How does a protein get a grip on a surface made largely of charged and polar side chains? That was the problem posed by this site on a putative endonuclease from Hymenobacteraceae. A strand, a short loop and a helix presented histidines, glutamates and basic residues, with a few nonpolar side chains among them. Covering such a surface means displacing water, and the polar groups then need new partners.

The target sequence: MASHNYFVYITTNPKRTTLYTGVTNDLPRRLKEHFLNSGNPASFAGKYFCYNLIYYERHTHVEHAIVREKEIKKWNRSKKEELINSFNPFWKFLNLEVEDE

The starting binder, a nanobody of 120 residues: QVQLQESGGGLVQAGGSLRLSCAASGSTSSIKNMGWYRQAPGKQRELVAAISRDGTAHYANSVKGRFTISRDNAANTVYLQMNSLKPEDTAVYYCNVEVQRSPADPSDYWGQGTQVTVSS

Computed backbone of the complex, before any changes:
Amino acid sequence: MASHNYFVYITTNPKRTTLYTGVTNDLPRRLKEHFLNSGNPASFAGKYFCYNLIYYERHTHVEHAIVREKEIKKWNRSKKEELINSFNPFWKFLNLEVEDE
Amino acid sequence: QVQLQESGGGLVQAGGSLRLSCAASGSTSSIKNMGWYRQAPGKQRELVAAISRDGTAHYANSVKGRFTISRDNAANTVYLQMNSLKPEDTAVYYCNVEVQRSPADPSDYWGQGTQVTVSS
């Protein structure tokens, strides 16, 4: 099998009021797309300005990432916050950290 | 260091049912997602179904409505109930478990595979 480069991630708007959960095989590129699409109502992340990365996890296969994304999308806000807090307790925007890979 | 033991494969007539099991042992506390893949002769290995720790499932379109994935977290065991089997389901079925010790550190383990043969 090829690379273990599938990511489930959570982004937020600058005020940290709206959360977006996504899956991708190229996290830096996807984050640039979210930023460039800011304000575009055609997508949820664009409409709500969710371009700031606050959580990510890697998966070995795309199907495992998909099932995890579906799981997280079912959670209420409080449970998503528990996940984020365990990984990123200060809710720092992590975009630059993943771009330096 | 996760060991996987598959069981439940065999020969069955079209329209029949089989139930596959895969028990994980070893360093099991970090197991997150589990799943079943299959590979028919001359074809690429493909997803059958995957399941998260809370039971959220994802199925290949070719098996939706016929196959059900489930898991027993206390036993570290994943199951695949296969109903309404077709000759096209004939393949070696592989258990896969994904271990995630940290968000940046996933790895996976594969079973040896179990043959399912569906005769017409």
């Amino acid at each position: 099998m090829a690379s273990h480069n599938y990511f489930v991630y959570i982004t937020t708007n600058p005020k940290r009021t709206t959360l977006y959960t996504g899956v991708t095989n190229d996290l830096p590129r996807r984050l640039k797309e979210h930023f460039l699409n800011s304000g575009n109502p055609a997508s949820f992340a664009g409409k709500y300005f969710c371009y700031n990365l606050i959580y990510y996890e890697r998966h070995t296969h795309v199907e495992h990432a998909i099932v995890r994304e579906k799981e997280i999308k079912k959670w209420n806000r409080s449970k998503k916050e528990e996940l984020i807090n365990s990984f990123n307790p200060f809710w720092k925007f992590l975009n630059l950290e993943v771009e330096d890979e | 260091q996760v060991q996987l033991q598959e069981s439940g494969g065999g020969l069955v007539q079209a329209g029949g049912s089989l139930r596959l099991s895969c028990a994980a042992s070893g360093s099991t506390s970090s197991i997150k997602n589990m799943g079943w893949y299959r590979q028919a002769p001359g074809k690429q290995r493909e997803l059958v179904a995957a399941i998260s720790r809370d039971g959220t499932a994802h199925y290949a379109n070719s098996v939706k409505g016929r196959f059900t994935i489930s898991r027993d977290n206390a036993a570290n065991t994943v199951y695949l109930q296969m109903n309404s089997l077709k000759p096209e389901d004939t393949a070696v079925y592989y258990c896969n478990v994904e271990v995630q010790r940290s968000p940046a550190d996933p790895s996976d383990y594969w079973g040896q595979g179990t043959q399912v043969t569906v005769s017409s």

Residues are numbered sequentially along each chain, not by an antibody scheme. All structures and effects described here came from computation, and none was measured in an experiment. A script chose the mutations, and each candidate was built on the best design so far and compared with it.

## Candidate 1: N96Q

In the binder's CDR3, N96 made a hydrogen bond to H64 on the target helix. N96Q kept the amide and lengthened the side chain by one methylene. The modelled interface deteriorated sharply, and the binder could no longer be placed reliably. The reach of the amide probably mattered, since the same group on a longer arm was no substitute.

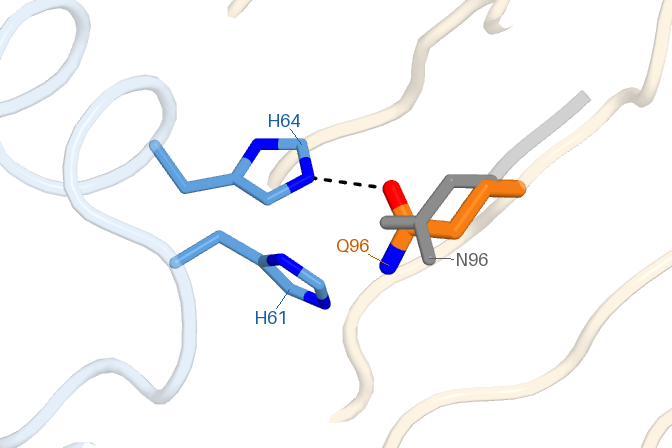
N96Q beside target H61 and H64, with the old side chain in gray, the new one in orange and target residues in blue. Throughout, dashed lines are the polar contacts of just the one model drawn; the text goes by what most predictions agree on, which may be fewer bonds.

## Candidate 2: A50R, A57V and N96F

A50R and A57V enlarged two CDR2 alanines, the first grazing target E63, H64 and V67, the second V67 and K70. N96F put a phenyl ring in place of the amide bonded to target H64. Together they were expected to hurt badly, and no dependable pose emerged. Crowding against the helix was plausible, though no single mutation could be blamed.

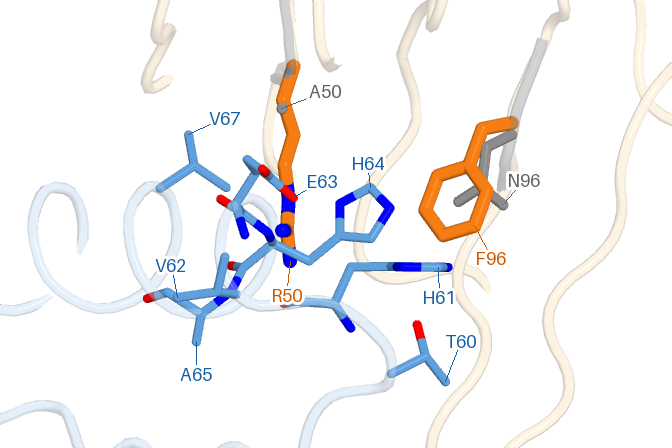
A50R and N96F, laid onto the earlier pose, with target T60, H61, V62, E63, H64, A65 and V67.

## Candidate 3: D54G, T56D and E98Q

D54G removed a carboxylate lying against target E71, while T56D introduced one where threonine touched V67, K70 and E71. E98Q neutralized a glutamate that hydrogen-bonded to target H59 and T60 and rested on H64. The modelled interface deteriorated greatly, leaving the binding geometry uncertain. Either repulsion near the helix or altered hydrogen bonding at the loop might have contributed.

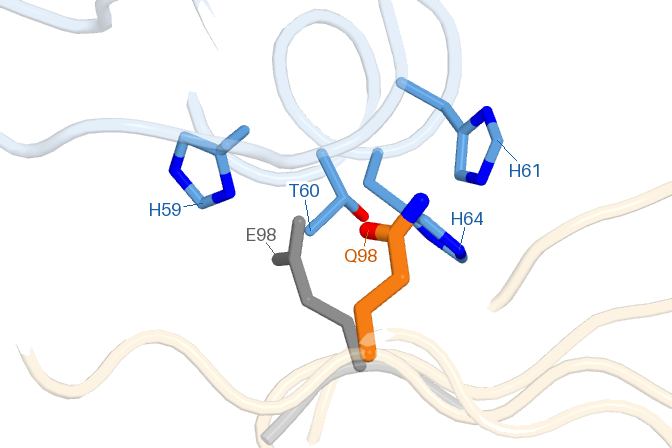
E98Q, superimposed on the earlier pose, with target H59, T60, H61 and H64.

## Candidate 4: T56L

The binder's T56, lying against target V67, K70 and E71, now became leucine. This was expected to hurt, and the predicted arrangement was too uncertain to read contacts from. A larger, wholly nonpolar side chain may have been a poor match for a spot bordered by charges.

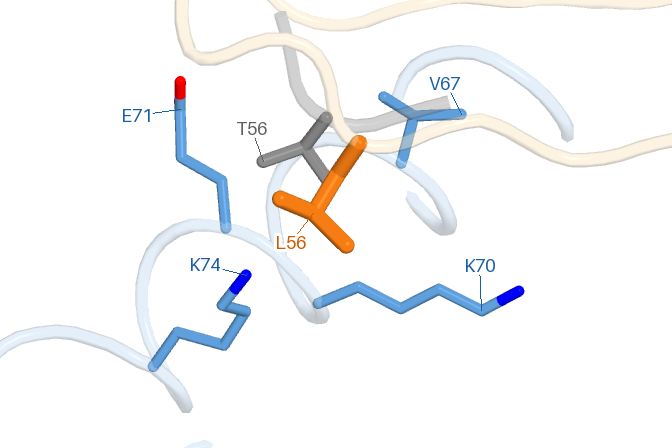
T56L among target V67, K70, E71 and K74.

## Candidate 5: N96R

N96R exchanged the short amide bonded to target H64 for a long, positively charged side chain. A large deterioration of the modelled interface followed, with no trustworthy placement of the binder. Taken with the glutamine result, this suggested that there was little room for extra length here.

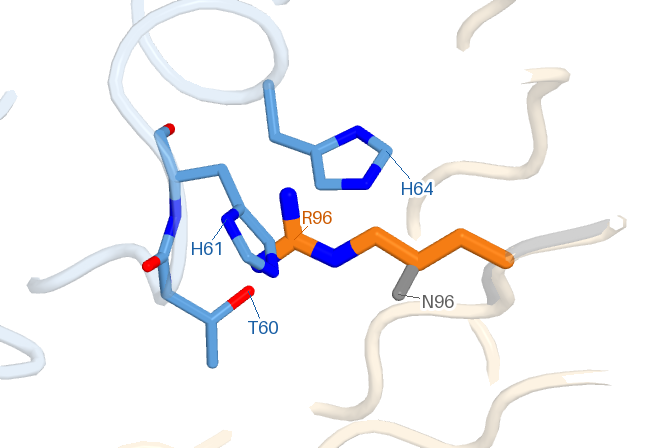
N96R, laid onto the earlier pose, near target T60, H61 and H64.

## Candidate 6: P106D

Further along CDR3, P106 lay across target R58, H59 and T60, where the strand ran into the loop. Replacing it with aspartate was expected to hurt severely, and the model offered no clear pose. Proline both supplies nonpolar surface and restricts the backbone, and either loss could have mattered.

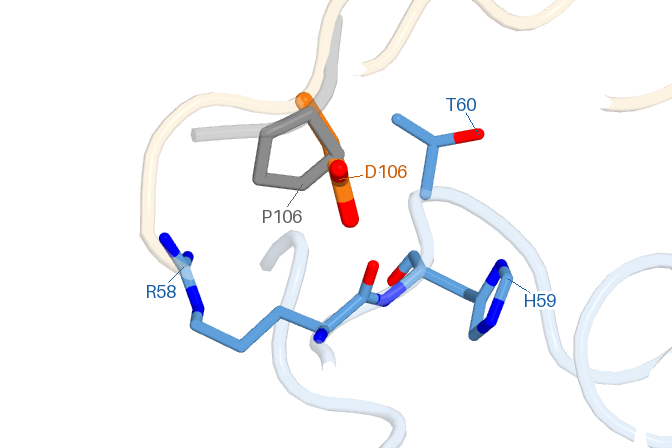
P106D, overlaid on the earlier pose, with target R58, H59 and T60.

## Candidate 7: P106S

P106S put a small, uncharged side chain in place of the same ring against target R58, H59 and T60. The modelled interface again deteriorated sharply, and the binder's position was unresolved. Because serine carried no charge, losing proline became the likelier explanation for both results.

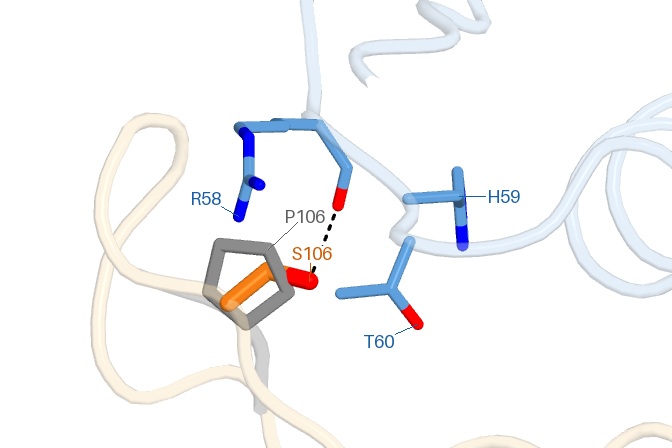
P106S next to target R58, H59 and T60.

## Candidate 8: G35N

In CDR1, G35 only brushed target H64, and G35N added an amide side chain where there had been none. The mutation was expected to hurt considerably. No reliable complex was available to inspect, but asparagine may have been too large for the space beside the histidine.

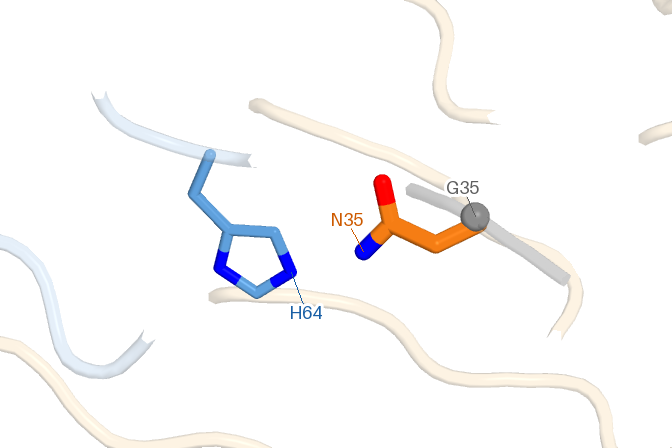
G35N beside target H64.

## Candidate 9: H58I

The binder's H58, in CDR2, rested on I66 and V67 of the target helix. With isoleucine in its place, the modelled interface improved, and this became the best design so far. I58 kept both contacts and also lay against target E63. A branched hydrocarbon probably suited this nonpolar patch better than a polar imidazole had.

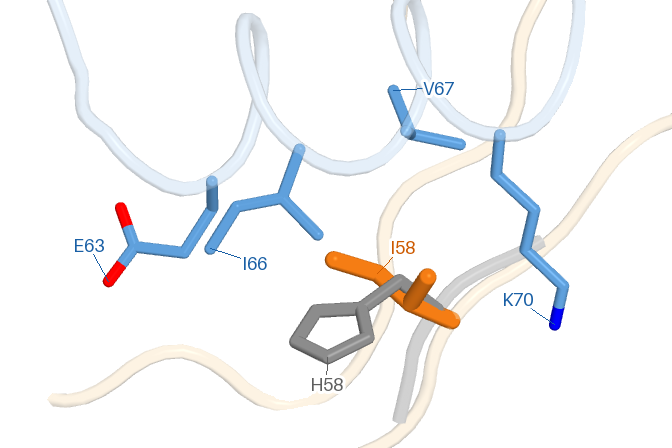
H58I with target E63, I66, V67 and K70.

## Candidate 10: I58N

I58N replaced the new isoleucine, in contact with target E63, I66 and V67, with a polar residue of roughly similar size. This was expected to hurt a great deal, and the pose became uncertain, so I58 stayed. Histidine, isoleucine and asparagine together pointed to a preference for nonpolar surface at this position.

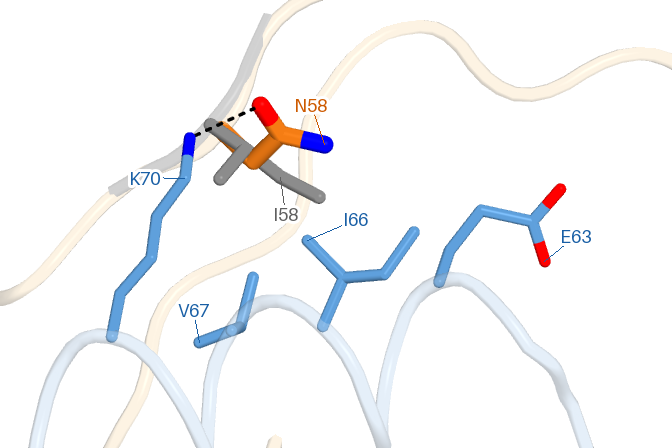
I58N facing target E63, I66, V67 and K70.

## Candidate 11: A104L

A104, in CDR3, used its backbone to hydrogen-bond to target R58. Enlarging it to leucine was expected to help, and the mutation was carried forward alongside H58I. The hydrogen bond was no longer seen, but L104 settled against target Y56 and E57. Covering more of the strand apparently outweighed that loss.

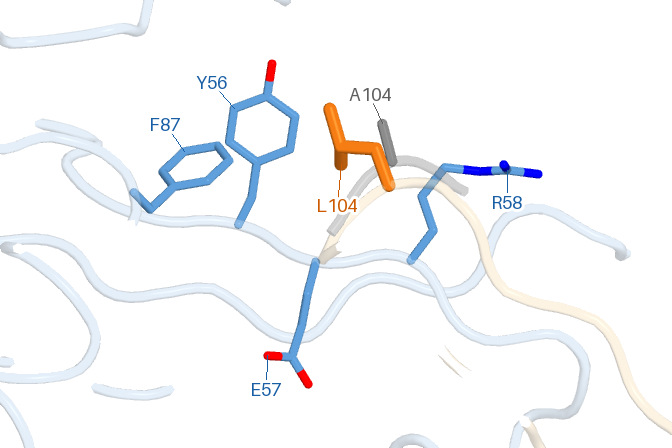
A104L with target Y56, E57, R58 and F87.

## Candidate 12: G35A, S52A and D108N

G35A added a methyl group at a position that now had no persistent target contact. S52A removed a hydroxyl next to target E71, and D108N neutralized an aspartate that touched and hydrogen-bonded to target H61. The modelled interface improved, and all three mutations joined the best design so far.

N108 hydrogen-bonded to both T60 and H61 of the target, A52 stayed against E71, and A35 lightly touched H64. Elsewhere, binder A50 met target V67, binder W110 met H61, and the backbone of binder D54 bonded to E71. Binder E98 and P106 gave up their contacts with target T60. An amide can donate as well as accept hydrogen bonds, which may have suited the loop, but the gain belonged to the three mutations as a set.

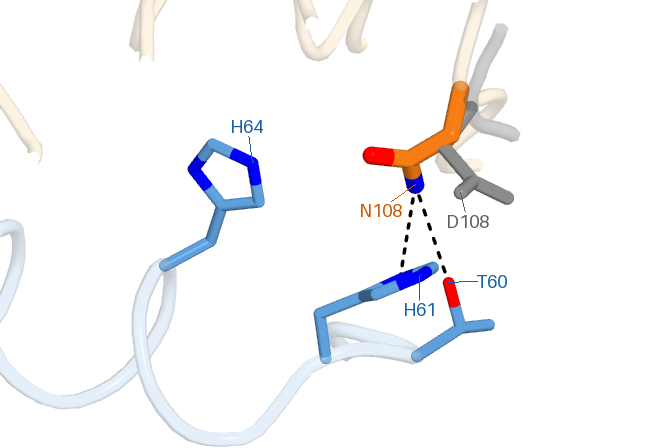
D108N beside target T60, H61 and H64.

## Candidate 13: E98S

The binder's E98 still hydrogen-bonded to target H59 and lay against both H59 and H64. When it was shortened to serine, the modelled interface deteriorated steeply and no credible pose remained. Serine was probably unable to span the two histidines, and it lacked the carboxylate as well.

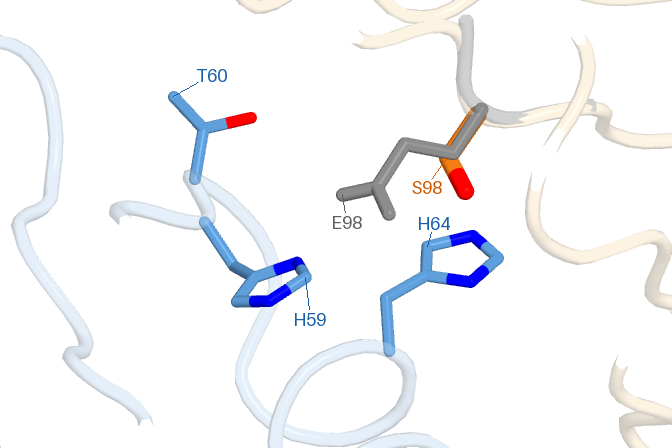
E98S, laid onto the earlier pose, with target H59, T60 and H64.

## Candidate 14: T56G

By now binder T56 touched target K70, E71 and K74 and hydrogen-bonded to K74. Removing its side chain with T56G was expected to hurt. Glycine only skimmed target V67 and K74. Although binder I58 gained contact with target K70, binder A57 lost its backbone bond to that lysine, and A50 lost contact with target V67. Since leucine had also fared worse, threonine seemed to offer a useful combination of modest size and a hydroxyl.

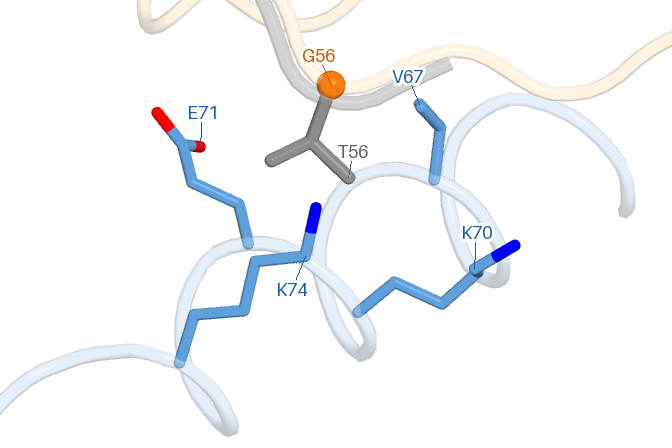
T56G with target V67, K70, E71 and K74.

## Candidate 15: D54E

Binder D54 formed a salt bridge with target K74 and a backbone bond to E71, whose negative charge lay close to its own. D54E lengthened the side chain, and the modelled interface was essentially unchanged in quality, so aspartate stayed.

E54 paired with target K79 instead, and it touched and hydrogen-bonded to W75 while remaining near E71. Binder N33 gained a hydrogen bond to target H64, and binder T56 lost its bond to K74. The gains and losses appeared to cancel.

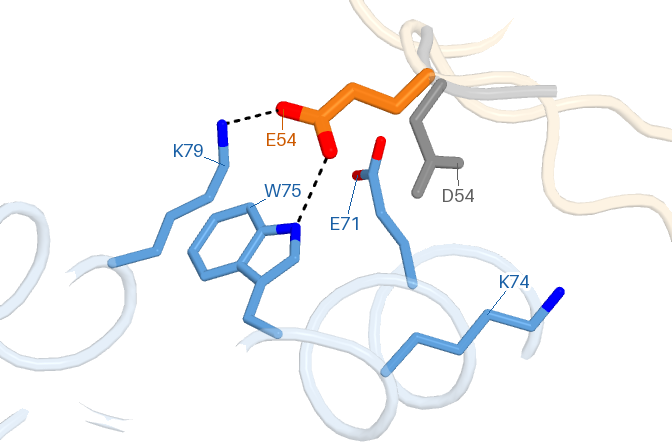
D54E among target E71, K74, W75 and K79.

## Candidate 16: R53L

R53, in CDR2, made only glancing contact with target E71. Changing it to leucine was expected neither to help nor to hurt, and the mutation was not kept. Leucine was just as peripheral, although binder N33 gained a hydrogen bond to target H64. The arginine's charge had probably contributed little, despite the glutamate nearby.

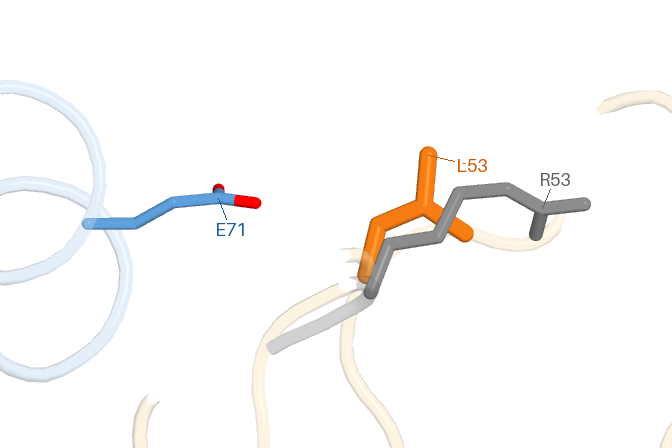
R53L near target E71.

## Candidate 17: M34I, A57P and P103L

M34I altered a CDR1 residue that scarcely met target H64, and A57P one whose backbone bonded to target K70. P103L replaced a proline that rested on target Y55, E57 and F87 and shared a backbone hydrogen bond with R58. The modelled interface deteriorated greatly.

Yet all three positions kept their contacts, while binder L104 traded its contact with target E57 for a backbone bond to R58. The contacts did not explain so large an effect.

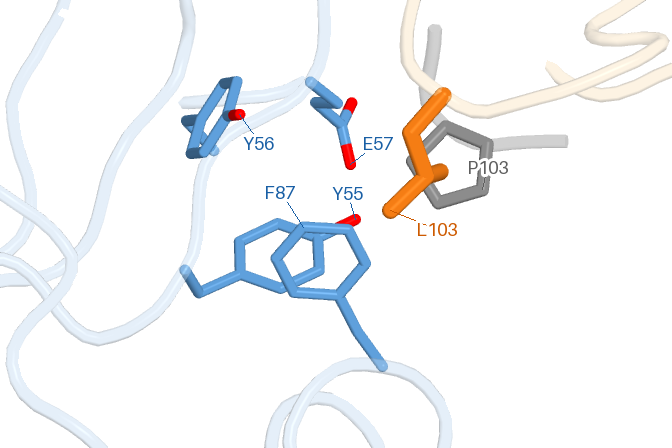
P103L with target Y55, Y56, E57 and F87.

## Candidate 18: I51S, D54G and N108D

I51S changed a residue in faint contact with target V67. D54G removed the carboxylate near target E71 and K74, and N108D restored a charge where the amide bonded to target T60 and H61. On balance the modelled interface held level, and the candidate was set aside.

D108 kept the bond to target H61 but not to T60. The salt bridge and hydrogen bond to target K74 disappeared, as did some packing by binder N33 and W110. In return, binder G55 and T56 made backbone bonds to target E71, and A52 reached target V67. These contacts, with relief of the repulsion at E71, may have offset the losses.

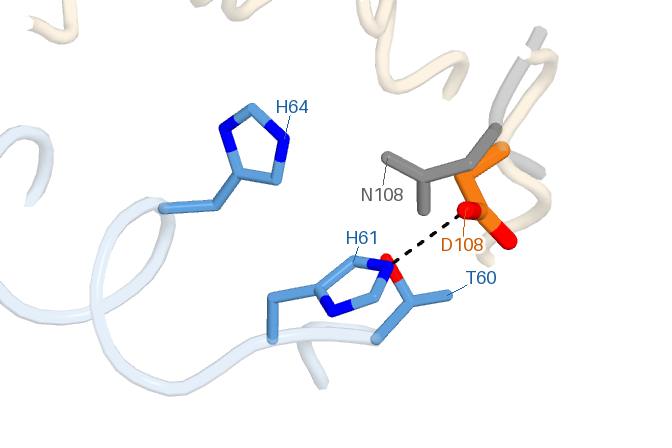
N108D beside target T60, H61 and H64.

## Candidate 19: N96D, L104G and P106R

N96D put a charge on the residue bonded to target H64. L104G removed the side chain covering target Y56 and E57, and P106R replaced the ring against R58 and H59. The combination was expected to hurt and was not adopted.

D96 kept its hydrogen bond, and G104 and R106 both bonded to the backbone of target R58. Salt bridges joined binder R106 to target E57 and binder D105 to target R58. However, R106 also approached the positive charge of target R68, and binder A57, E98 and Q100 each lost an interaction. The new ion pairs apparently could not make up for the rest, though the three mutations' effects could not be separated.

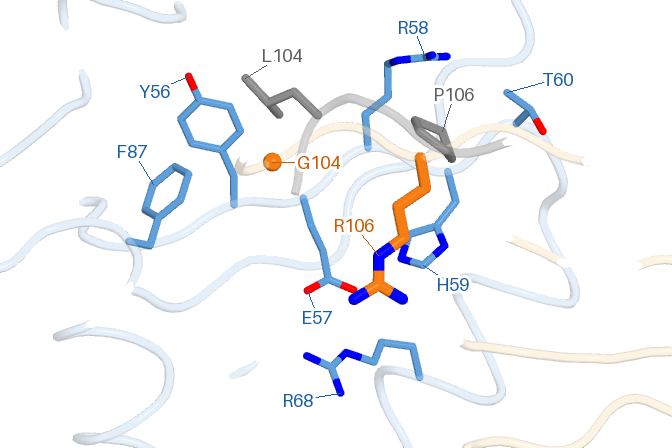
P106R and L104G with target Y56, E57, R58, H59, T60, R68 and F87.

## What the predictions favored

The best design overall was candidate 12, carrying G35A, S52A, H58I, A104L and D108N. Its modelled interface was greatly improved over the start and was predicted with confidence.

The final sequence: QVQLQESGGGLVQAGGSLRLSCAASGSTSSIKNMAWYRQAPGKQRELVAAIARDGTAIYANSVKGRFTISRDNAANTVYLQMNSLKPEDTAVYYCNVEVQRSPLDPSNYWGQGTQVTVSS

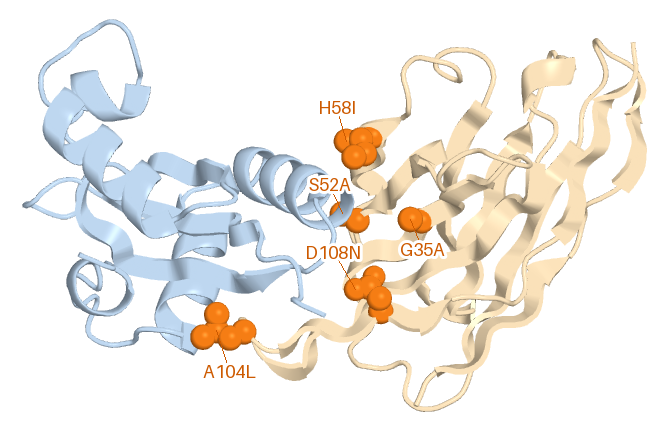
The whole final complex, with the target in pale blue, the binder in pale orange and side chains that differ from the start as orange spheres.

The clearest gains came from nonpolar side chains at two binder positions: isoleucine at 58 on the target helix, and leucine at 104 on the strand. Along that strand, the favored design also kept P103 and Q100, both bonded to the backbone of target R58, and a proline at 106.

Around the target's histidines, the predictions favored polar groups of particular lengths on the binder: a short amide at 96, glutamate at 98, and asparagine at 108, although the last was tested only in combinations. Along the helix, binder N33, Y37 and L47 supplied further contacts, and threonine was preferred at 56. Binder positions 53 and 54 appeared more tolerant.

The changes to avoid, on these predictions, were longer side chains at binder position 96, an asparagine-sized group at 35, a polar residue at 58, shortening of 56 or 98, and loss of proline at 106. Extra salt bridges were no guarantee of a better modelled interface. The favored binder kept its closely fitted hydrogen bonds at the centre of the site and added nonpolar contact on either side.